The target is thioredoxin-dependent peroxiredoxin from Gammaproteobacteria, and the binder is a 73-residue minibinder.

Target sequence: MPTETGAPPVVGSPIKDFTATVTGDRQISLSELRGKQVVIYFYPKASTPGCTTEGGDFRDNKAHFDAANTVILGVSRDGLKAQQNFKDKQGFNFELVTDKEEAVCQLFDVIKLKKLYGKEHLGIERSTFLIDSAGHLAQEWRKVKVKGHVEEVLAAAQALHRGE

Starting binder sequence: DEEAEEEEIEDGLMELLEVIKNSNASDEEKLREVDEMIEGMYREHPGNSRLRRREMRRFRRRMKRILRQMLQQ

Modelled complex:
């Protein structure tokens, strides 16, 4: 009976471990990040304006996330080459996950039917998750609007860190 | 604000262009789908005073140019 792959994570519960390819063509697993908080955010498509602004906001606040003992990972379904180009062109100081097979996206239940301008397609609904240093989900944001979002995530990461 | 709204709109358009590019339709049909996409955008953003008739023609032309470039790759 498959019960683990069909349920999104619940606040307070451990996140199922995963291993993914990141920019630099190396592997990273969630379990390797124990002892640090993790912000993992999902964006629809590399090198588009809103995704560029969101990534730039995370980049510009990286020092504050570091001070809150927080690692940032950005996720999309773009291939490694596109993710690497996106990171390099924008000067992102954190890694991007290439989730072409949607394993990470499915784990967080962020692939949704999107209806836009009379058309429908399956794609990433912009989302963010804050994971505590023990690997448990501390907070989630779904249906994210980019303006002001990274500031909200930073405040939550700082509050979580202060309570440790 | 107005800049953030335009970015959100363009993100959506770029996603839809990828969907159109990957469909089984002919290139001519794909270009026609861009027209439908732009008209749908106009219907959904009637309060966006930046989308006048001249601006809609410019958007359509730009989106078709981007799609043609995507189809050549």
């Amino acid at each position: 009976m498959p019960t683990e792959t069909g349920a999104p994570p619940v606040v307070g519960s451990p996140i199922k471990d995963f291993t993914a390819t990141v920019t630099g063509d190396r592997q990273i697993s969630l379990s390797e990040l124990r002892g640090k908080q993790v912000v993992i955010y999902f964006y629809p498509k590399a090198s588009t304006p809103g995704c560029t602004t969101e990534g730039g906001d995370f980049r510009d606040n990286k020092a504050h996330f570091d001070a809150a003992n927080t690692v940032i990972l950005g996720v999309s379904r773009d291939g490694l080459k596109a993710q690497q180009n996106f990171k390099d062109k924008q000067g992102f100081n954190f890694e991007l996950v290439t989730d072409k097979e949607e394993a990470v996206c499915q784990l967080f239940d962020v692939i949704k039917l999107k209806k836009l301008y009379g058309k429908e397609h399956l794609g990433i609904e912009r989302s963010t998750f804050l994971i505590d240093s023990a690997g448990h989900l501390a907070q989630e944001w779904r249906k994210v609007k980019v303006k002001g979002h990274v500031e909200e995530v930073l405040a939550a990461a700082q509050a979580l860190h202060r309570g440790e | 604000d107005e800049e953030a709204e335009e970015e959100e709109i363009e993100d959506g358009l770029m996603e839809l262009l990828e969907v159109i590019k990957n469909s089984n339709a002919s290139d001519e049909e794909k270009l026609r789908e861009v027209d439908e996409m732009i008209e749908g955008m106009y219907r959904e953003h009637p309060g966006n005073s930046r989308l006048r008739r001249r601006e809609m023609r410019r958007f359509r032309r730009r989106m078709k140019r981007i799609l043609r470039q995507m189809l050549q790759q």

Every structure and every outcome described here was computed by a model; none was measured in a lab.

The first mutant carries E15D/E18L/E33K, made on the starting design. In that template, Glu15 on the binder's first helix forms a salt bridge with target Lys114, hydrogen-bonds to target His121 and packs against target Pro44. Glu18, one turn further along, pairs with target Lys45, while Glu33 on the second helix only grazes target Lys119. Set against the template, this mutant is predicted to do far worse. The model no longer settles on a reliable placement, so there are no new contacts to read. One likely factor is charge: two of the three edits remove a negative side chain near a target lysine, and one of those puts a positive charge in its place.

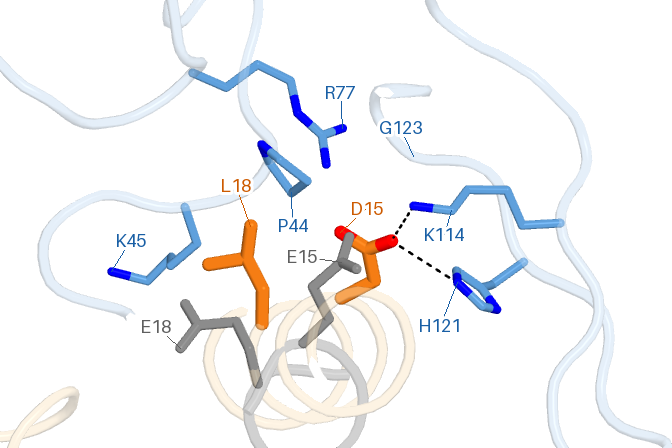
Binder edits E15D and E18L near target residues Pro44, Lys45, Lys114 and His121, with the old side chains in gray, the new ones in orange and the target in blue. The close-ups each come from a single predicted structure, whose polar contacts are dashed; the description keeps to bonds found in a majority of the models.

Next, consider D11H, a single edit on the first helix. The template's Asp11 is busy: it hydrogen-bonds to target Thr48 and to the backbone of target Gly50 and Cys51, and it forms a salt bridge with target Arg126. Relative to the template, predicted affinity is sharply lowered. Again the model finds no dependable pose. Histidine cannot supply the negative charge that Arg126 was paired with, which probably accounts for much of the loss.

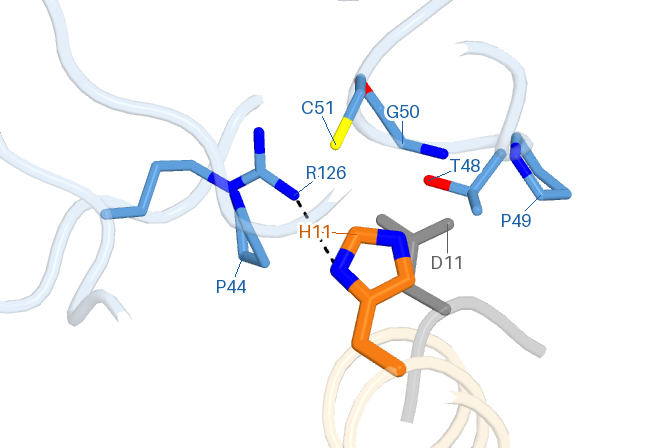
Binder edit D11H beside target residues Thr48, Gly50, Cys51 and Arg126.

The third mutant is D1E/E44F. Asp1, in the loop at the binder's start, makes a salt bridge with target Lys147. Glu44, near the end of the second helix, packs on target Tyr117 and hydrogen-bonds to its backbone. When the pair is modelled, the complex is destabilized, though not drastically. Glu1 now hardly reaches Lys147. Phe44 stacks up contact with Tyr117 and Gly118, and binder Leu13 picks up target Leu116, but phenylalanine has no polar group to replace the lost hydrogen bond. The extra greasy contact apparently doesn't compensate.

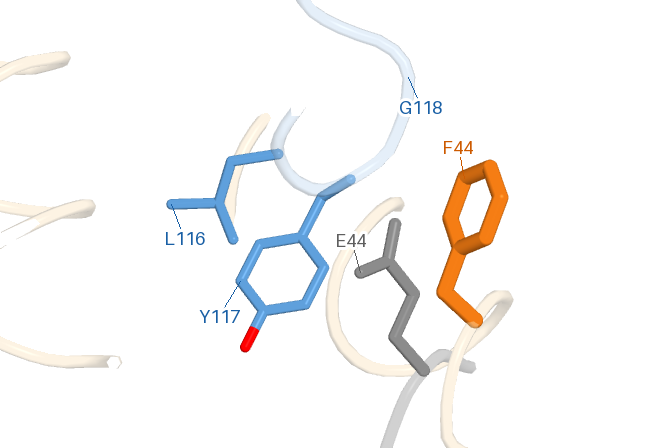
Binder edit E44F against target residues Leu116, Tyr117 and Gly118.

With I9K/D11E, the first helix changes at two places. Ile9 sits at the edge of target Tyr117, barely in contact, and Asp11 holds the network around Thr48, Gly50, Cys51 and Arg126 described above. The predicted binding verdict is worse. Glu11 actually keeps the whole network, and binder Glu15 gains a salt bridge with target Arg77. The losses are elsewhere: binder Glu7 drops its hydrogen bond to target Thr53, and binder His45 lets go of Tyr117. Lys9 adds a positive charge to a binder face that meets many target lysines, a plausible cost, but the two edits can't be separated.

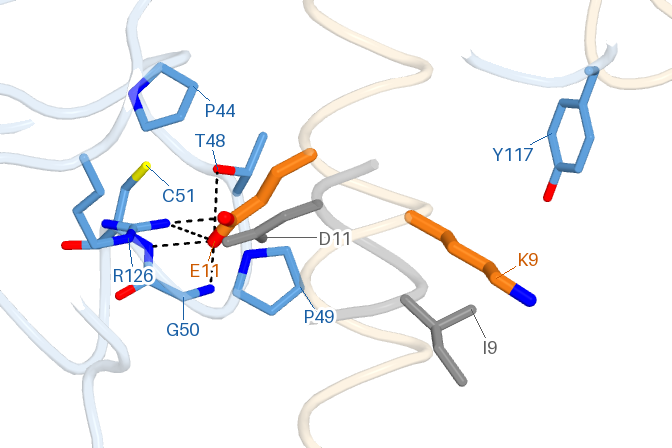
Binder edits D11E and I9K near target residues Thr48, Gly50, Cys51, Tyr117 and Arg126.

E7N is a single edit toward the start of the first helix, where Glu7 packs on target Pro49 and hydrogen-bonds to target Thr53. The mutant probably binds the target just as tightly as the template, by the model's reckoning. Asn7 keeps the contact with Pro49 but loses Thr53, and Glu15 moves off Pro44. Since the ranking hardly shifts, the Thr53 hydrogen bond looks dispensable. The template stays as it was.

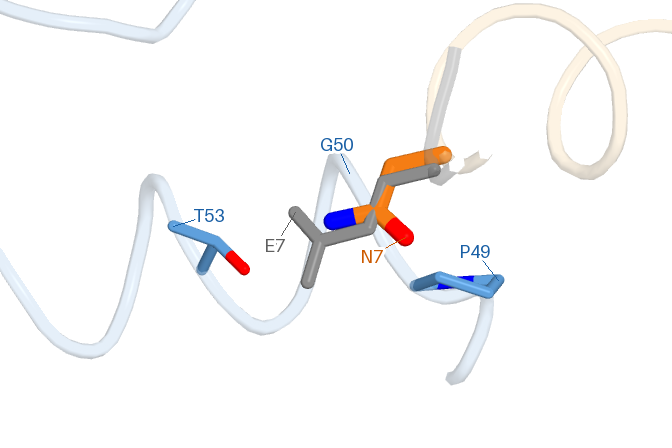
Binder edit E7N beside target residues Pro49, Gly50 and Thr53.

Then comes G40N, in the middle of the second helix. Gly40 has no side chain and only brushes target Tyr117. This mutant is predicted to outperform the template. Asn40 packs on Tyr117 and hydrogen-bonds to its backbone, and nearby Glu33 now forms a salt bridge with target Lys119. A side chain where there was none gives the helix something to touch Tyr117 with. G40N is carried forward into the template.

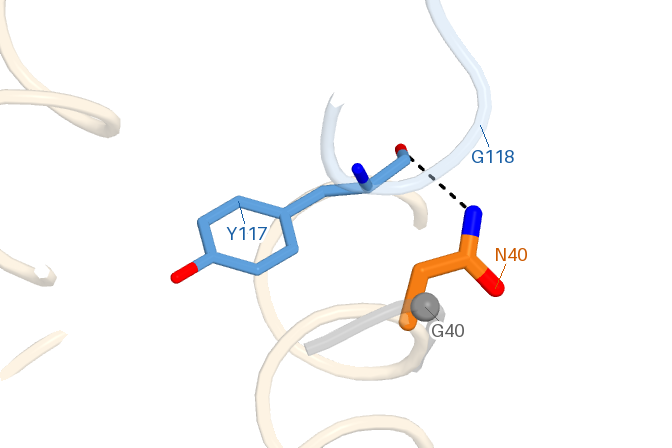
Binder edit G40N facing target residues Tyr117 and Gly118.

On that new template, the next mutant is D1E/E33D/E44V. Asp1 pairs with target Lys147, Glu33 with target Lys119, and Glu44 holds Tyr117 by packing and a backbone hydrogen bond. Predicted affinity is lowered. Glu1 and Asp33 both fall back to marginal contact with their lysines, and Val44 packs on Tyr117 without the hydrogen bond. Binder Leu16 and Met37 also lose contacts, while Glu18 gains packing on Lys45. Weakened charge pairing is a reasonable explanation, with the share of each edit unknown.

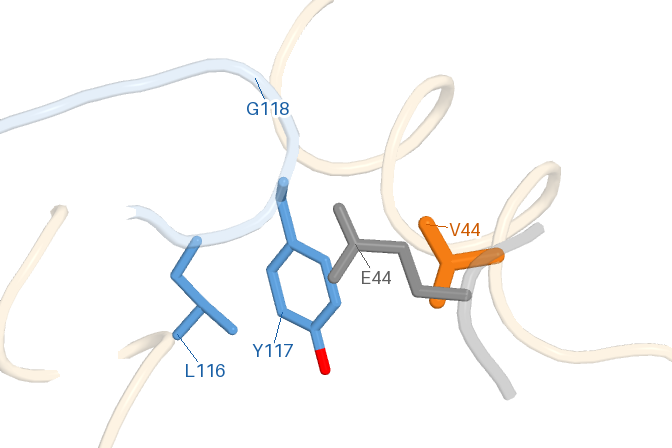
Binder edit E44V near target residues Leu116, Tyr117 and Gly118.

E15M/N40D touches both helices. Glu15 contributes its salt bridge to target Lys114 and hydrogen bond to His121; Asn40 contributes its hydrogen bond to the backbone of Tyr117. Modelled together, these edits destabilize the complex severely. Met15 packs on Pro44, Lys45 and His121, yet its neutral side chain cannot pair with Lys114. Asp40 still packs on Tyr117 but no longer hydrogen-bonds there, and the Glu33 salt bridge disappears too. More packing at position 15 evidently isn't enough to rescue the pair.

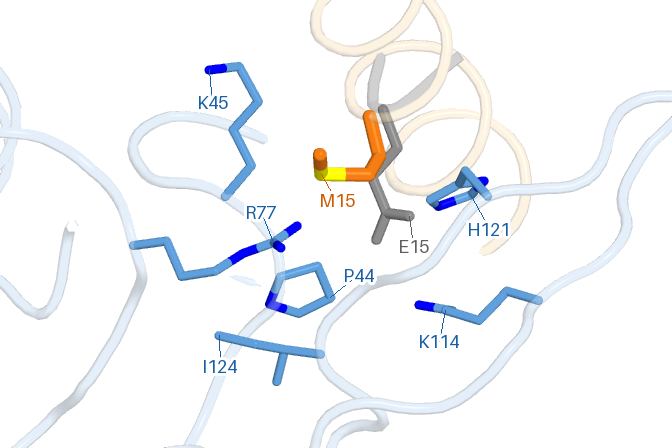
Binder edit E15M among target residues Pro44, Lys45, Lys114 and His121.

Now E10M/M14Y, two edits one turn apart on the first helix. Glu10 rests on target Pro49, and Met14 rests on target Thr48. The predicted binding verdict is improved. Met10 still packs on Pro49, and Tyr14 covers both Thr48 and Pro49. The likely gain is a better match of surfaces, with a nonpolar side chain and a broad aromatic one against proline, though the edits arrived together and can't be ranked. Both join the template.

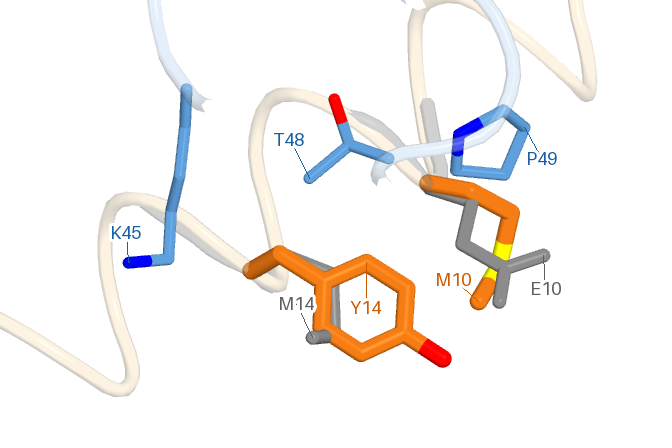
Binder edits M14Y and E10M over target residues Thr48 and Pro49.

D11L/Y14F/E18Q edits three neighbours on that helix. Asp11 holds Thr48, Gly50, Cys51 and Arg126; Tyr14 packs on Thr48 and Pro49; Glu18 pairs with Lys45. This mutant is expected to bind far less tightly than the template. Leu11 packs on Pro44 and Thr48 but replaces none of the polar network, and neither Phe14 nor Gln18 holds a steady contact. Two negative charges facing target basic residues are gone, which fits the size of the drop.

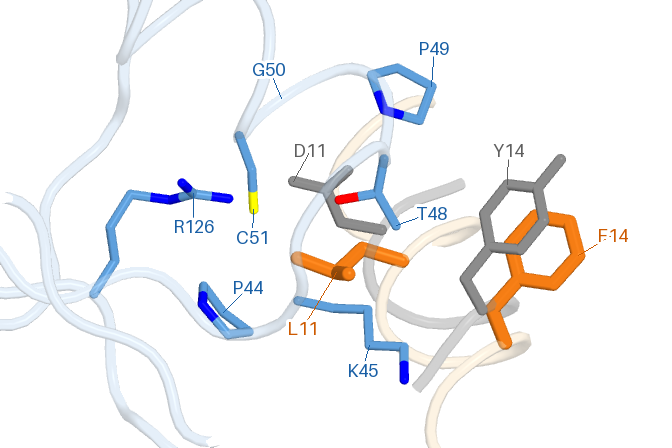
Binder edits D11L and Y14F near target residues Thr48, Pro49, Gly50, Cys51 and Arg126.

N40A tests the newer asparagine directly, trimming a side chain that packs on Tyr117 and hydrogen-bonds to its backbone. The mutant is predicted to match the template. Ala40 keeps the packing and loses the hydrogen bond. So that bond seems to add little, and the earlier gain over glycine may owe more to simply having a side chain there. The template keeps Asn40.

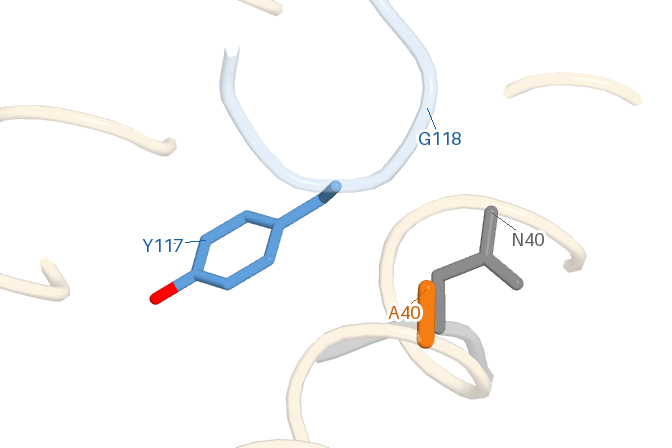
Binder edit N40A beside target residues Tyr117 and Gly118.

E18D/M56V pairs an interface edit with one on the fourth helix, where Met56 has no steady contact with the target. Glu18 forms a salt bridge with Lys45. Relative to the template, predicted affinity is neither raised nor lowered. Asp18 keeps the salt bridge and packs on Lys45, as does Tyr14, while Val56 stays clear of the target. Charge is preserved at position 18, consistent with the level result. Neither edit is adopted.

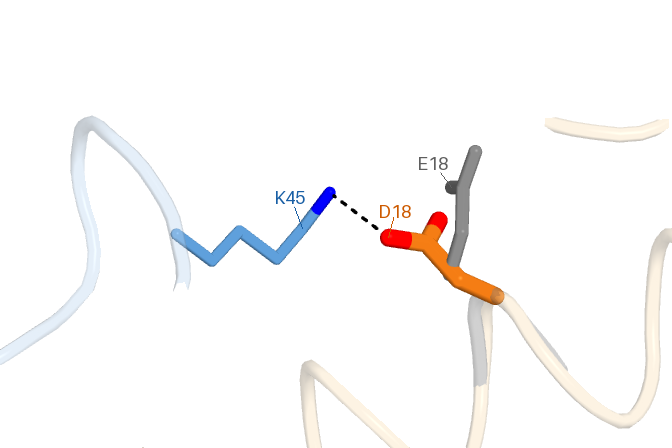
Binder edit E18D facing target residue Lys45.

E15D/E33T returns to two acidic positions. Glu15 serves Lys114, His121 and Pro44, and Glu33 pairs with Lys119. When modelled, the complex is heavily destabilized. Asp15 retains both the Lys114 salt bridge and the His121 hydrogen bond, losing only Pro44, while Thr33 barely meets Lys119. Binder Leu16, Ile20 and His45 each lose a contact, though Glu36 picks up Lys119. The missing charge at position 33 may contribute, but the listed contacts don't fully explain so large a fall.

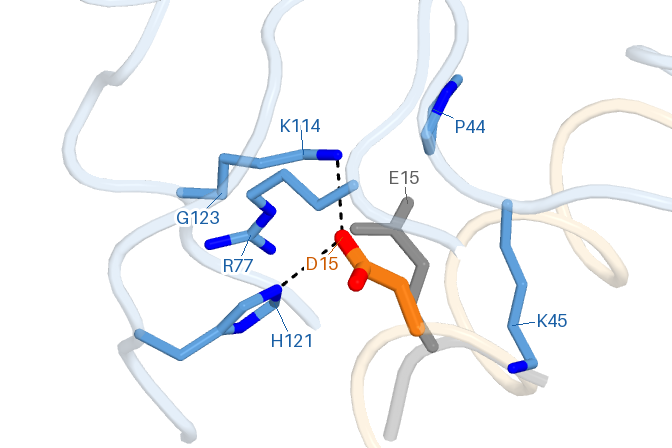
Binder edit E15D among target residues Pro44, Lys114 and His121.

N40A/I66K repeats the alanine edit and adds a lysine on the fourth helix, where Ile66 makes no steady target contact. The predicted verdict is steady. Ala40 again packs on Tyr117 without the hydrogen bond, and Lys66 stays away from the target. This agrees with N40A alone, and the template is unchanged.

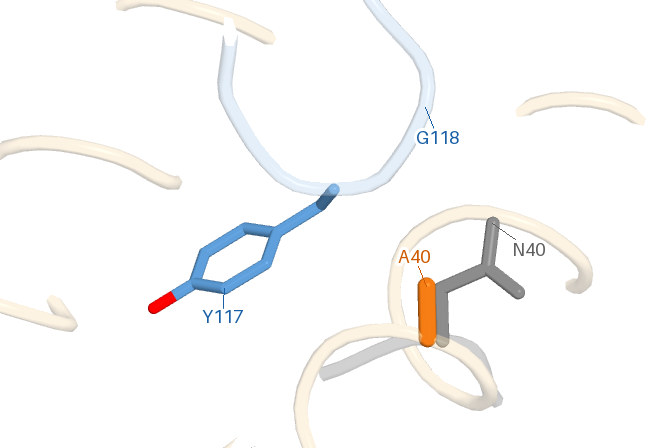
Binder edit N40A, from the pair with I66K, near target residues Tyr117 and Gly118.

I9K/L13Y/E33Q works around Tyr117 and Lys119. In the current template Ile9 and Leu13 both pack on Tyr117, and Glu33 pairs with Lys119. The mutant is predicted to fall far below the template. Tyr13 packs on Tyr117 and gains a hydrogen bond to it, but Lys9 loses its hold and Gln33 is left with marginal contact. Binder Glu8 also swaps its Lys145 salt bridge for contacts with Val146. Losing negative charge at 33 and adding positive charge at 9 both run against a lysine-rich surface.

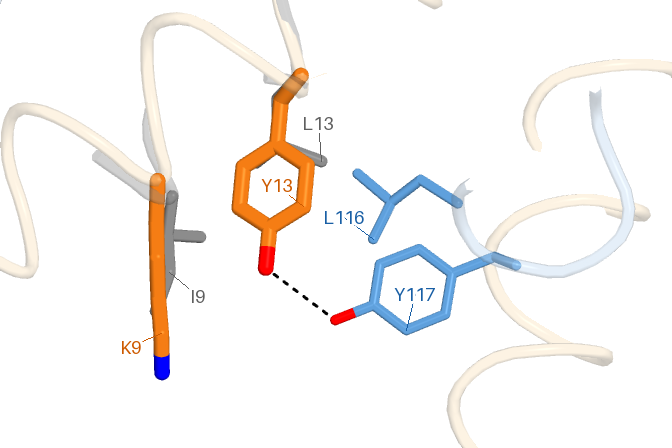
Binder edits L13Y and I9K against target residues Leu116 and Tyr117.

I9V/G12N/E18D also changes three positions on the first helix. Ile9 packs on Tyr117, Gly12 only brushes Leu116, and Glu18 pairs with Lys45. This mutant probably binds the target more tightly, according to the model. Val9 makes slighter contact with Tyr117, Asn12 now packs on Leu116 and Tyr117, and Asp18 keeps its salt bridge. Filling the bare glycine position is the most visible gain, though the credit can't be assigned with certainty. All three edits are carried forward.

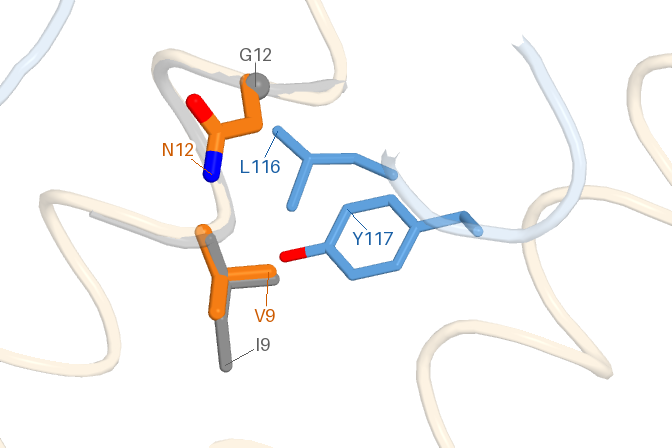
Binder edits G12N and I9V near target residues Leu116 and Tyr117.

That mutant is the overall best, predicted to rank far above the starting design, from which it differs by I9V, E10M, G12N, M14Y, E18D and G40N.

Final binder sequence: DEEAEEEEVMDNLYELLDVIKNSNASDEEKLREVDEMIENMYREHPGNSRLRRREMRRFRRRMKRILRQMLQQ

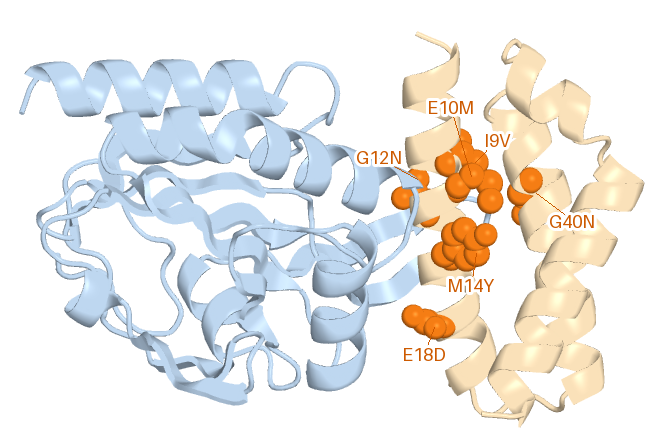
The whole final complex, with the target in pale blue, the binder in pale orange and the side chains that differ from the start shown as orange spheres.

What does this target want from a binder? The predictions favor acidic side chains set against its basic residues. Position 11 is the clearest case: aspartate reaches Thr48, the Gly50 and Cys51 backbone and Arg126, and histidine alone is enough to ruin the prediction. Glutamate there kept the contacts but came in a losing pair, so aspartate is the safer choice. Keep glutamate at 15, facing Lys114 and His121, and at 33, facing Lys119; every set that changed either one lost, though never as a single edit. Position 18 needs a negative charge for Lys45, and aspartate serves as well as glutamate. At position 1, aspartate is preferred for Lys147, with the same caution about combined edits.

Tyr117 is the other anchor. It favors nonpolar side chains at 13, 16, 37 and 41, with glutamate at 44 holding its backbone. Position 40 wants a small side chain rather than none, and asparagine and alanine look equivalent. Asparagine at 12 appears helpful too. Near Thr48 and Pro49, methionine at 10 and tyrosine at 14 are favored as a pair.

Avoid lysine at 9 or 33, avoid trading the acids at 11, 15 or 18 for greasy residues, and don't count on extra packing to pay for a lost charge.